# Antibody substitutions against an N-acetyltransferase domain-containing protein

The target is an N-acetyltransferase domain-containing protein from Porphyromonas.

Target sequence: MTQISTSPKIQTSISATDGRIALIAGDEELGYLTFRVTPTGVALAEHTFVQPEHEGKGYAGLLAKAFFELCAQRGLRVRPICPYIKAYIHRHPELESFLEG

Starting antibody Fv: VH: EVQLVESGGGLVQPGGSLRLSCAASGFTFDDYSMSWVRQAPGKGLEWVANIYTDGSDTYYLDSLKGRFTISRDNAKNSLYLQMNSLRAEDTAVYYCARMELYSVFAFDPWGQGTLVTVSS VL: DIQMTQSPSSLSASVGDRVTITCRASQGINKLLAWYQQKPGKAPKLLLYAAKYLQSGVPSRFSGSGSGTDFTLTISSLQPEDFATYYCQQSYRHPLTFGQGTKVEIK

Here is the predicted structure of the unmutated complex.
Amino acid sequence: MTQISTSPKIQTSISATDGRIALIAGDEELGYLTFRVTPTGVALAEHTFVQPEHEGKGYAGLLAKAFFELCAQRGLRVRPICPYIKAYIHRHPELESFLEG
Amino acid sequence: EVQLVESGGGLVQPGGSLRLSCAASGFTFDDYSMSWVRQAPGKGLEWVANIYTDGSDTYYLDSLKGRFTISRDNAKNSLYLQMNSLRAEDTAVYYCARMELYSVFAFDPWGQGTLVTVSS
Amino acid sequence: DIQMTQSPSSLSASVGDRVTITCRASQGINKLLAWYQQKPGKAPKLLLYAAKYLQSGVPSRFSGSGSGTDFTLTISSLQPEDFATYYCQQSYRHPLTFGQGTKVEIK
């Protein structure tokens, strides 16, 4: 595991129509997840990105966890468009309960 | 060992105030949403409020909004409930509970509870 | 608000009996339902989540089923330590709500 001088922190920006979750260590953005929000309260998880030099450290998982946590808190249902989020649900099948329909 | 320990309960007159605290240990407190749940003597469970991981988002039972305030101090691993304008119907054991995503936002674990008695 | 109605409110049973408790939501909650056990003077303990998954350390005699509005908790062979009050709880929408509870007593 590559050491980072500070522990990574989640930083969230959300509006009525979209949102972005970033994973930050000090001044460095390690990765992010973007999503759109439909008028009916569905979060469309579109893109998950981790900087290539930080891949394989579980950071995409931290972004996915923060995403589902935020959706649960806000009562948003999830539509997994992003391949990483689809795979994440496969590894955590109990989260299927948060899916649209 | 994951632990939640409530404190600050006691006897208070109607119209009074109390501040409940919940000390968390054995897990990364910042990673979890937290909740207060209460139980009147001999009655069922009633959700009171919850708060997002960084404190930025909160929800309350409608009847308590404006009187109760949930807050957290992540540097101190502590959750709080400020209760104002207390009424007899607020008499209950108040539980601190962690909201676990992988248990689909179920409450796990719960603290032991702290009793609040509102009586003249 | 989503009302959760448990049935029965209480029941008497003997050690070894099969016990079934139901929980009905006033509107669809998908599988966003948890079951708790509470013994007198103690905090509730999570038994099952997402309607059917056992919490770590919970005996396999406990099982759950259901989706949408109708949910069931089953204890396949009641043990002495299972005499308690059981609550369902939905996490689909704020306010989060519990059923009124089902007390399981010694016959």

All structures and outcomes here come from computation, not measurement.

## CDR-H2 and CDR-H3

Trial 1 is H:Y52->D (H: and L: mark the antibody's heavy and light chains, target residues have no prefix, and each chain is numbered sequentially). The tyrosine packs against E69, L70 and Q73 on a target helix. The substitution is predicted to weaken binding. No reliable pose emerges, perhaps because aspartate removes the ring and brings a negative charge near E69.

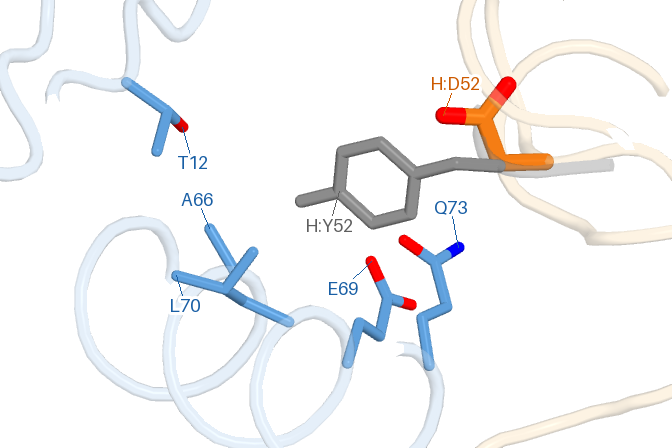
H:Y52->D near T12, A66, E69, L70 and Q73, with the old side chain gray, the new one orange and target residues blue. The close-ups each come from a single predicted structure, whose polar contacts are dashed; the description keeps to bonds found in a majority of the models.

Trial 2 makes H:T53->R, replacing a threonine that rests against E69. There is reason to expect stronger binding, and this becomes the parent sequence, the design that subsequent trials build on. The arginine forms a salt bridge with E69 and packs on I10, while H:D54 gains hydrogen bonds to T12. These gains apparently outweigh the nearby positive charge of K65 and the hydrogen bonds lost by H:S33 and H:N50.

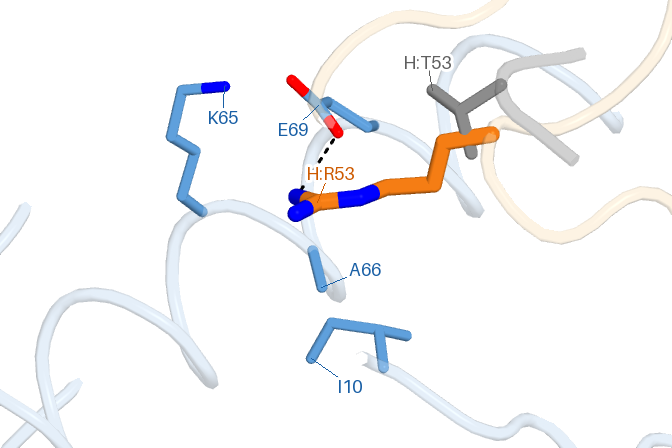
H:T53->R with I10, K65, A66 and E69.

Trial 3 is H:F105->W, in CDR-H3, where the phenylalanine touches A72 and Q73. Honestly, the mutant looks like a large improvement in the predictions, and it is carried forward. Tryptophan keeps those contacts and also reaches E69, so the larger ring probably covers the helix more fully.

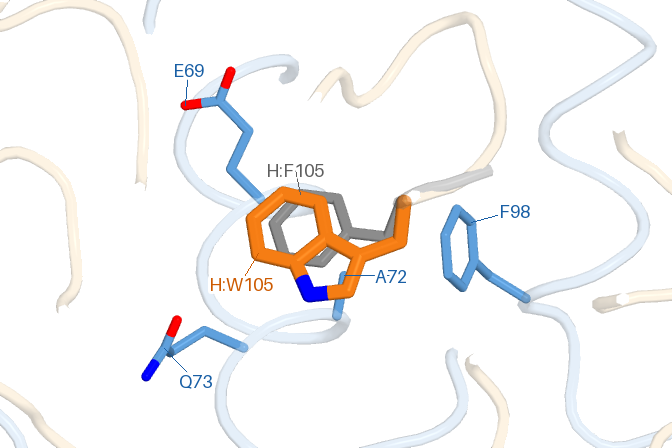
H:F105->W with E69, A72, Q73 and F98.

Trial 4 tests H:F107->L, at a CDR-H3 position with no consistent target contact. The modelled binder holds the target less firmly, so phenylalanine stays. Leucine makes no steady contact either, leaving the result unexplained.

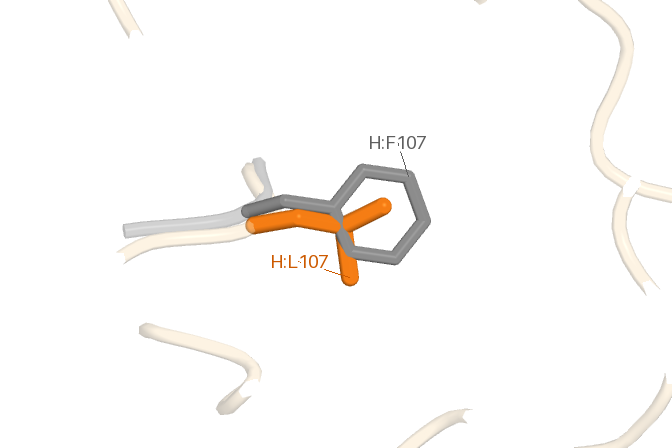
H:F107->L, with no target residue near enough to draw.

## CDR-H1 and CDR-H2

Trial 5, H:Y59->V, replaces a CDR-H2 ring lying against Q73 and R74. Versus the parent sequence, the variant is predicted to bind better, and it takes over. Valine only grazes Q73, but H:W105 now reaches F98 and H:D30 packs on K9. The smaller side chain may let the rest of the interface settle more favorably.

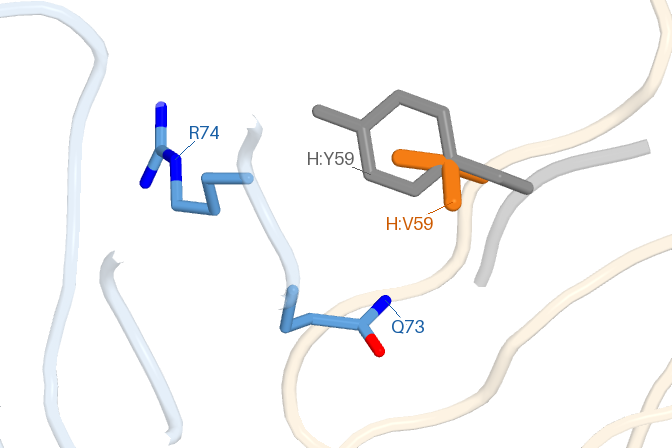
H:Y59->V with Q73 and R74.

Trial 6 is H:I51->Y, where the isoleucine just brushes Q73. Predicted affinity falls sharply, and isoleucine is retained. The variant has no dependable pose. This position usually faces into the antibody, so a bulky ring may distort CDR-H2.

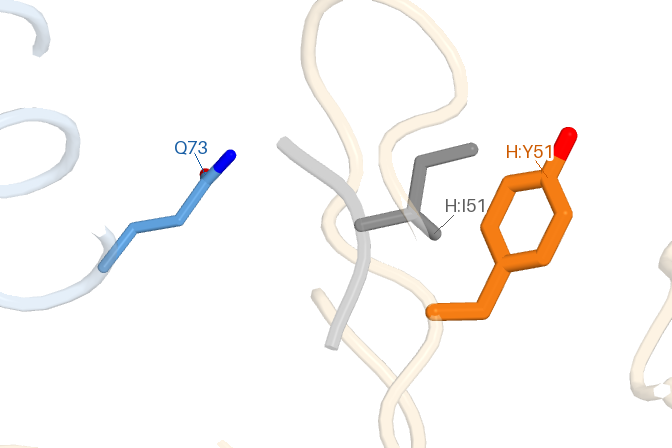
H:I51->Y with Q73.

Trial 7 makes H:D30->S in CDR-H1, where the aspartate packs on K9 and forms a salt bridge with it. The substitution weakens computed binding and is dropped. Serine makes no lasting target contact, which points to the lost charge pair as the cost.

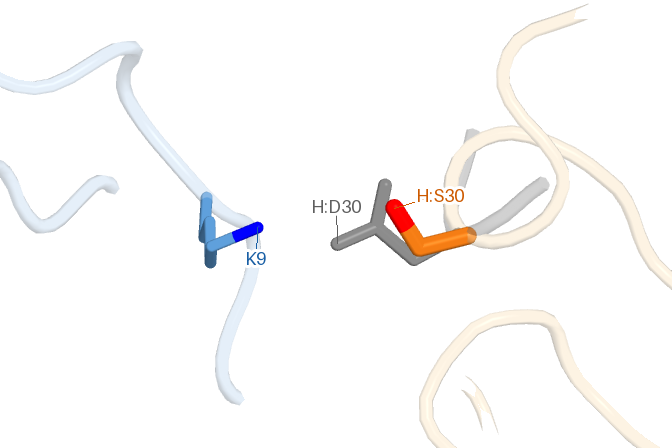
H:D30->S with K9.

Trial 8 is H:Y52->R. In this parent sequence, the tyrosine hydrogen-bonds to the backbone of A66 as well as packing on E69, L70 and Q73. There is reason to expect much weaker binding, so tyrosine stays. No convincing pose is found. With both charges faring poorly here, the missing ring is a likelier cause than the sign of the charge.

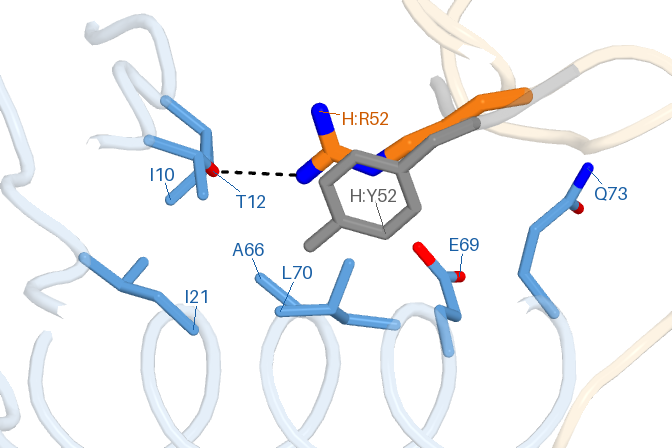
H:Y52->R with T12, A66, E69, L70 and Q73.

Trial 9 combines H:D54->E, H:D57->I and L:Y92->M. H:D54 hydrogen-bonds to T12, H:D57 hydrogen-bonds to Q73 and forms a salt bridge with R74, and L:Y92 in CDR-L3 packs on R77 with a backbone hydrogen bond. The triple mutant looks like a big predicted step backward and is discarded. It yields no trustworthy pose. Isoleucine cannot make a salt bridge and glutamate may be too long for T12, but no single substitution can be blamed.

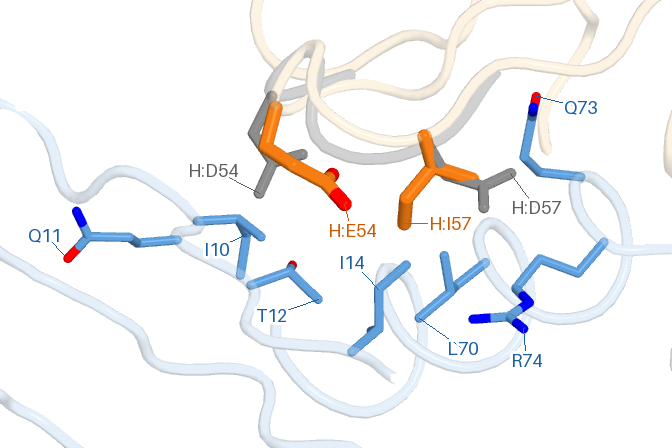
H:D57->I and H:D54->E laid onto the parent's pose, with T12, Q73 and R74.

Trial 10, H:Y52->T, again replaces the ring spanning A66, E69, L70 and Q73. In the model, the binder holds the target far less firmly, and the parent sequence stands. Threonine touches only Q73, and H:W105 loses F98. A short side chain evidently cannot do the ring's work, even with a hydroxyl.

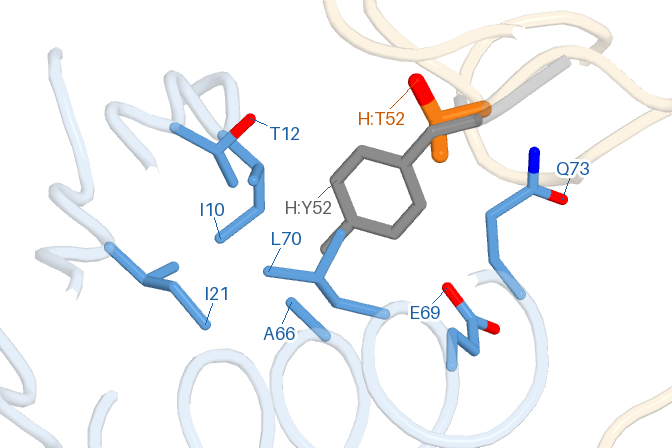
H:Y52->T with A66, E69, L70 and Q73.

## The CDR-H3 and light-chain face, and CDR-H2

Trial 11 is H:V104->D, replacing a CDR-H3 valine that packs on E94 and F98 in another target helix. Versus the parent sequence, it is predicted to bind far worse and is rejected. The pose shifts, and aspartate finds no stable contact. A carboxylate is probably unwelcome beside an acidic residue and a hydrophobic ring.

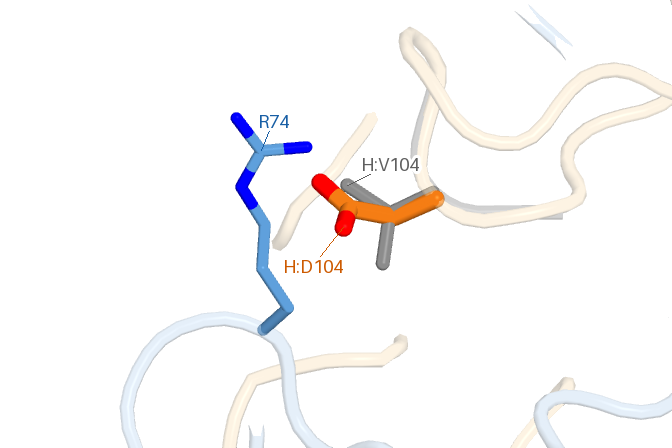
H:V104->D with R74, the old binder laid onto the new pose.

Trial 12 makes L:L32->Y in CDR-L1, where leucine lies against S97 and F98. Computed affinity drops steeply, so leucine remains. Tyrosine packs on S97 and hydrogen-bonds to its backbone, but both this position and H:W105 lose F98. The new polar contact seems a poor trade for that hydrophobic packing.

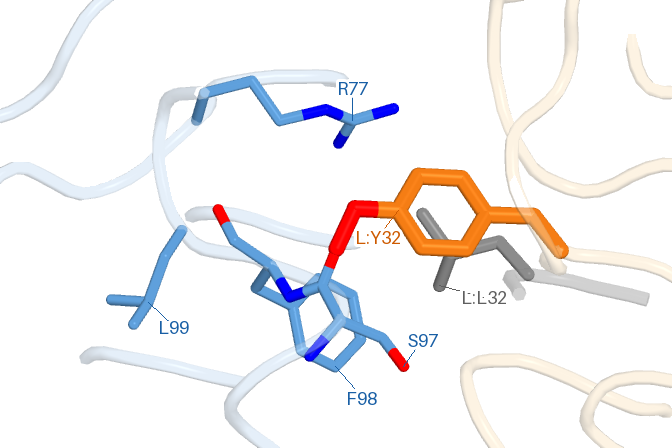
L:L32->Y with R77, S97 and F98.

Trial 13 is H:T58->V, at a CDR-H2 position only skimming Q73. The substitution leaves predicted binding about the same and is not adopted. The similarly shaped valine also skims Q73, suggesting that the hydroxyl matters little.

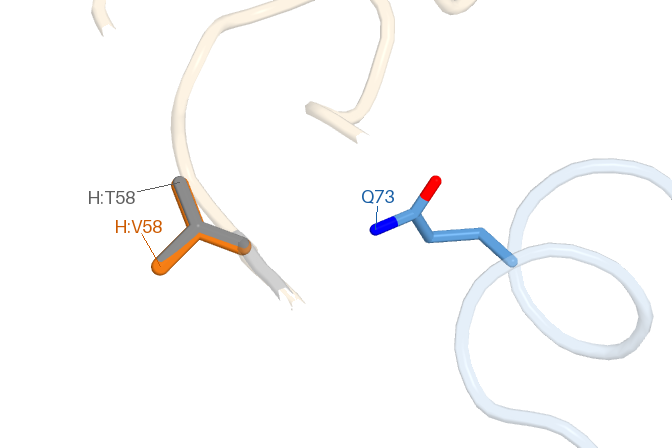
H:T58->V with Q73.

Trial 14, H:W105->F, restores the starting residue where tryptophan now touches E69, A72, Q73 and F98. There is reason to expect weaker binding, and tryptophan is kept. Phenylalanine reaches only A72 and Q73, consistent with the larger ring's reach being useful.

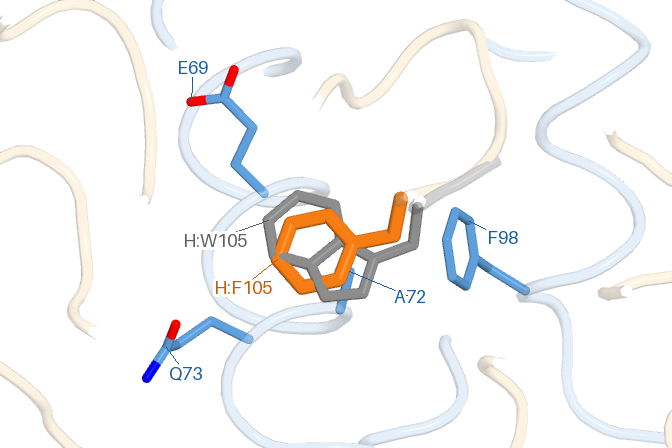
H:W105->F with E69, A72, Q73 and F98.

Trial 15 tries H:W105->L against the same residues. Honestly, this mutant looks like a step backward in the model, so the parent sequence is unchanged. Leucine touches A72 and F98 but misses E69 and Q73. Hydrophobicity alone appears insufficient, and both smaller residues lose E69.

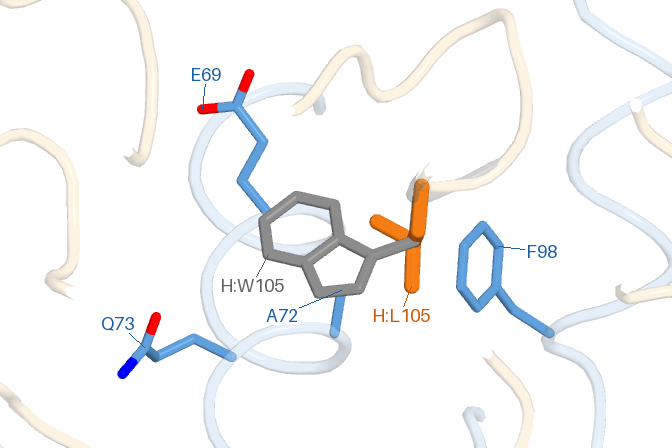
H:W105->L with E69, A72, Q73 and F98.

Trial 16 combines H:F107->L, L:L32->F and L:H94->P. H:F107 has no steady target contact, L:L32 packs on S97 and F98, and L:H94 in CDR-L3 touches R74 and hydrogen-bonds to the backbone of Q73. The modelled binder holds the target more firmly, and all three enter the parent sequence.

L:F32 keeps S97 and F98 and adds R77, L:P94 retains only the R74 contact, and H:L107 still makes no steady contact. Elsewhere, H:W105 loses F98. Unlike tyrosine, phenylalanine at L:32 preserves its own F98 packing, which may help. Credit cannot be assigned, however, and H:F107->L fared worse alone in an earlier parent.

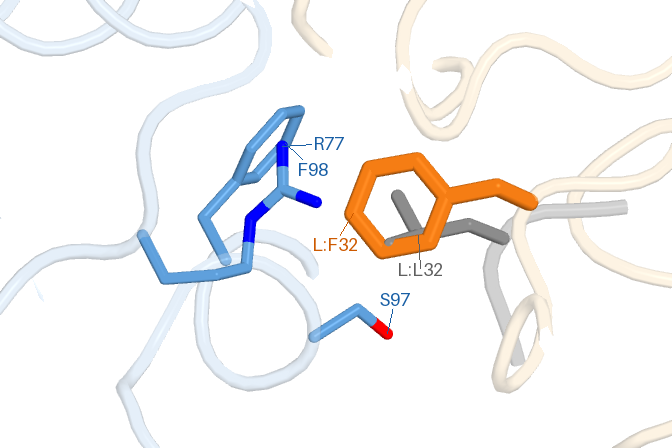
L:L32->F with R77, S97 and F98.

Trial 17 is H:N50->I in CDR-H2, where asparagine now hardly reaches Q73. Versus the parent sequence, it is expected to bind worse and is set aside. Isoleucine packs on Q73, and both H:S33 and H:Y52 gain hydrogen bonds to that residue. These added contacts do not explain the decline.

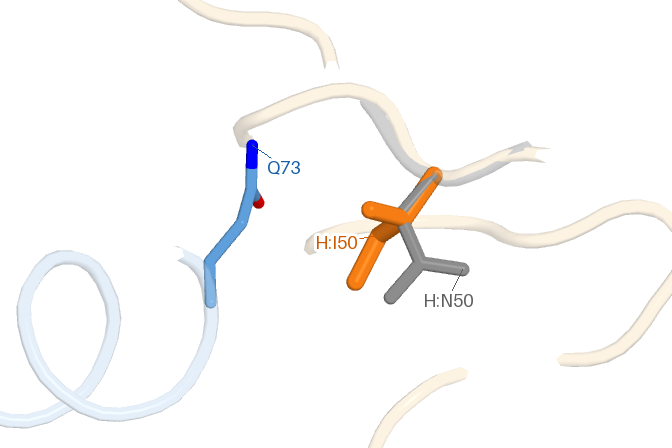
H:N50->I with Q73.

Trial 18 makes H:Y52->V, replacing the tyrosine that bonds to A66 and covers E69, L70 and Q73. Predicted affinity falls, and tyrosine is retained. Valine, like threonine, touches only Q73, again suggesting that this site needs the ring's reach.

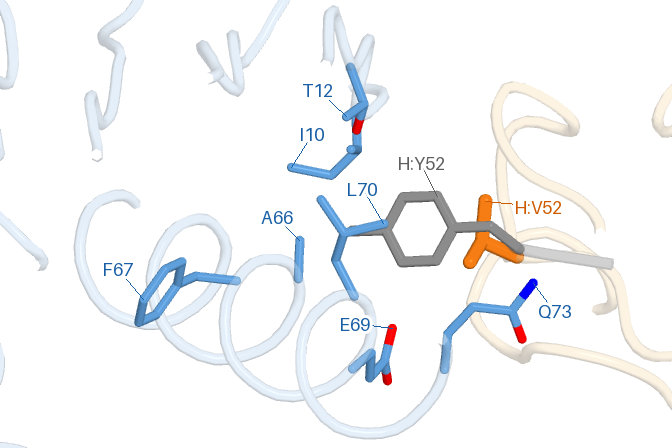
H:Y52->V with A66, E69, L70 and Q73.

## What this target wants from a binder

The best design comes from trial 16 and is predicted to bind far better than the start, with a confidently modelled interface. It carries H:T53->R, H:Y59->V, H:F105->W, H:F107->L, L:L32->F and L:H94->P.

Final sequence: VH: EVQLVESGGGLVQPGGSLRLSCAASGFTFDDYSMSWVRQAPGKGLEWVANIYRDGSDTVYLDSLKGRFTISRDNAKNSLYLQMNSLRAEDTAVYYCARMELYSVWALDPWGQGTLVTVSS VL: DIQMTQSPSSLSASVGDRVTITCRASQGINKFLAWYQQKPGKAPKLLLYAAKYLQSGVPSRFSGSGSGTDFTLTISSLQPEDFATYYCQQSYRPPLTFGQGTKVEIK

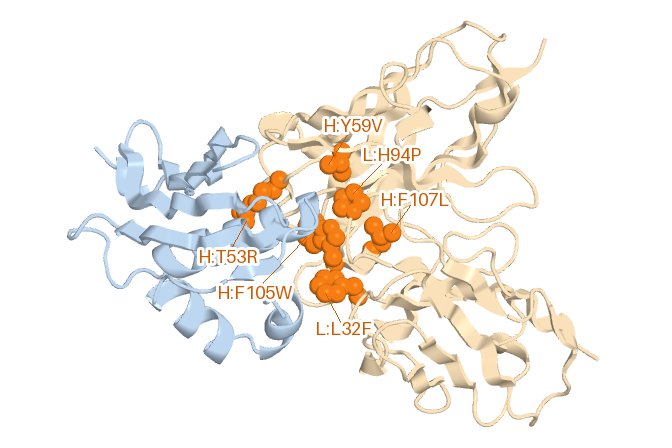
The final complex, with the target pale blue, the binder pale orange and side chains that differ from the start as orange spheres.

The predictions favor large aromatic side chains against the target helix bearing E69 and Q73: tyrosine at H:52, which beats every replacement tried, and tryptophan at H:105. Around them, they favor complementary charges, with H:R53 facing E69 and H:D30 facing K9. H:D57 pairs with R74 and H:D54 hydrogen-bonds to T12, though neither is tested alone.

Around F98, the models favor nonpolar packing from H:V104 and L:F32, the latter supported only as part of a combination. H:L101, H:Y102 and L:Y92 also carry the modelled interface, but their individual worth is untested.

The predictions argue against shrinking H:52 or H:105, placing an acid at H:104, putting tyrosine at H:51 or L:32, and putting isoleucine at H:50. Extra contact is not automatically better, since at H:59 they prefer a small valine that scarcely meets the target.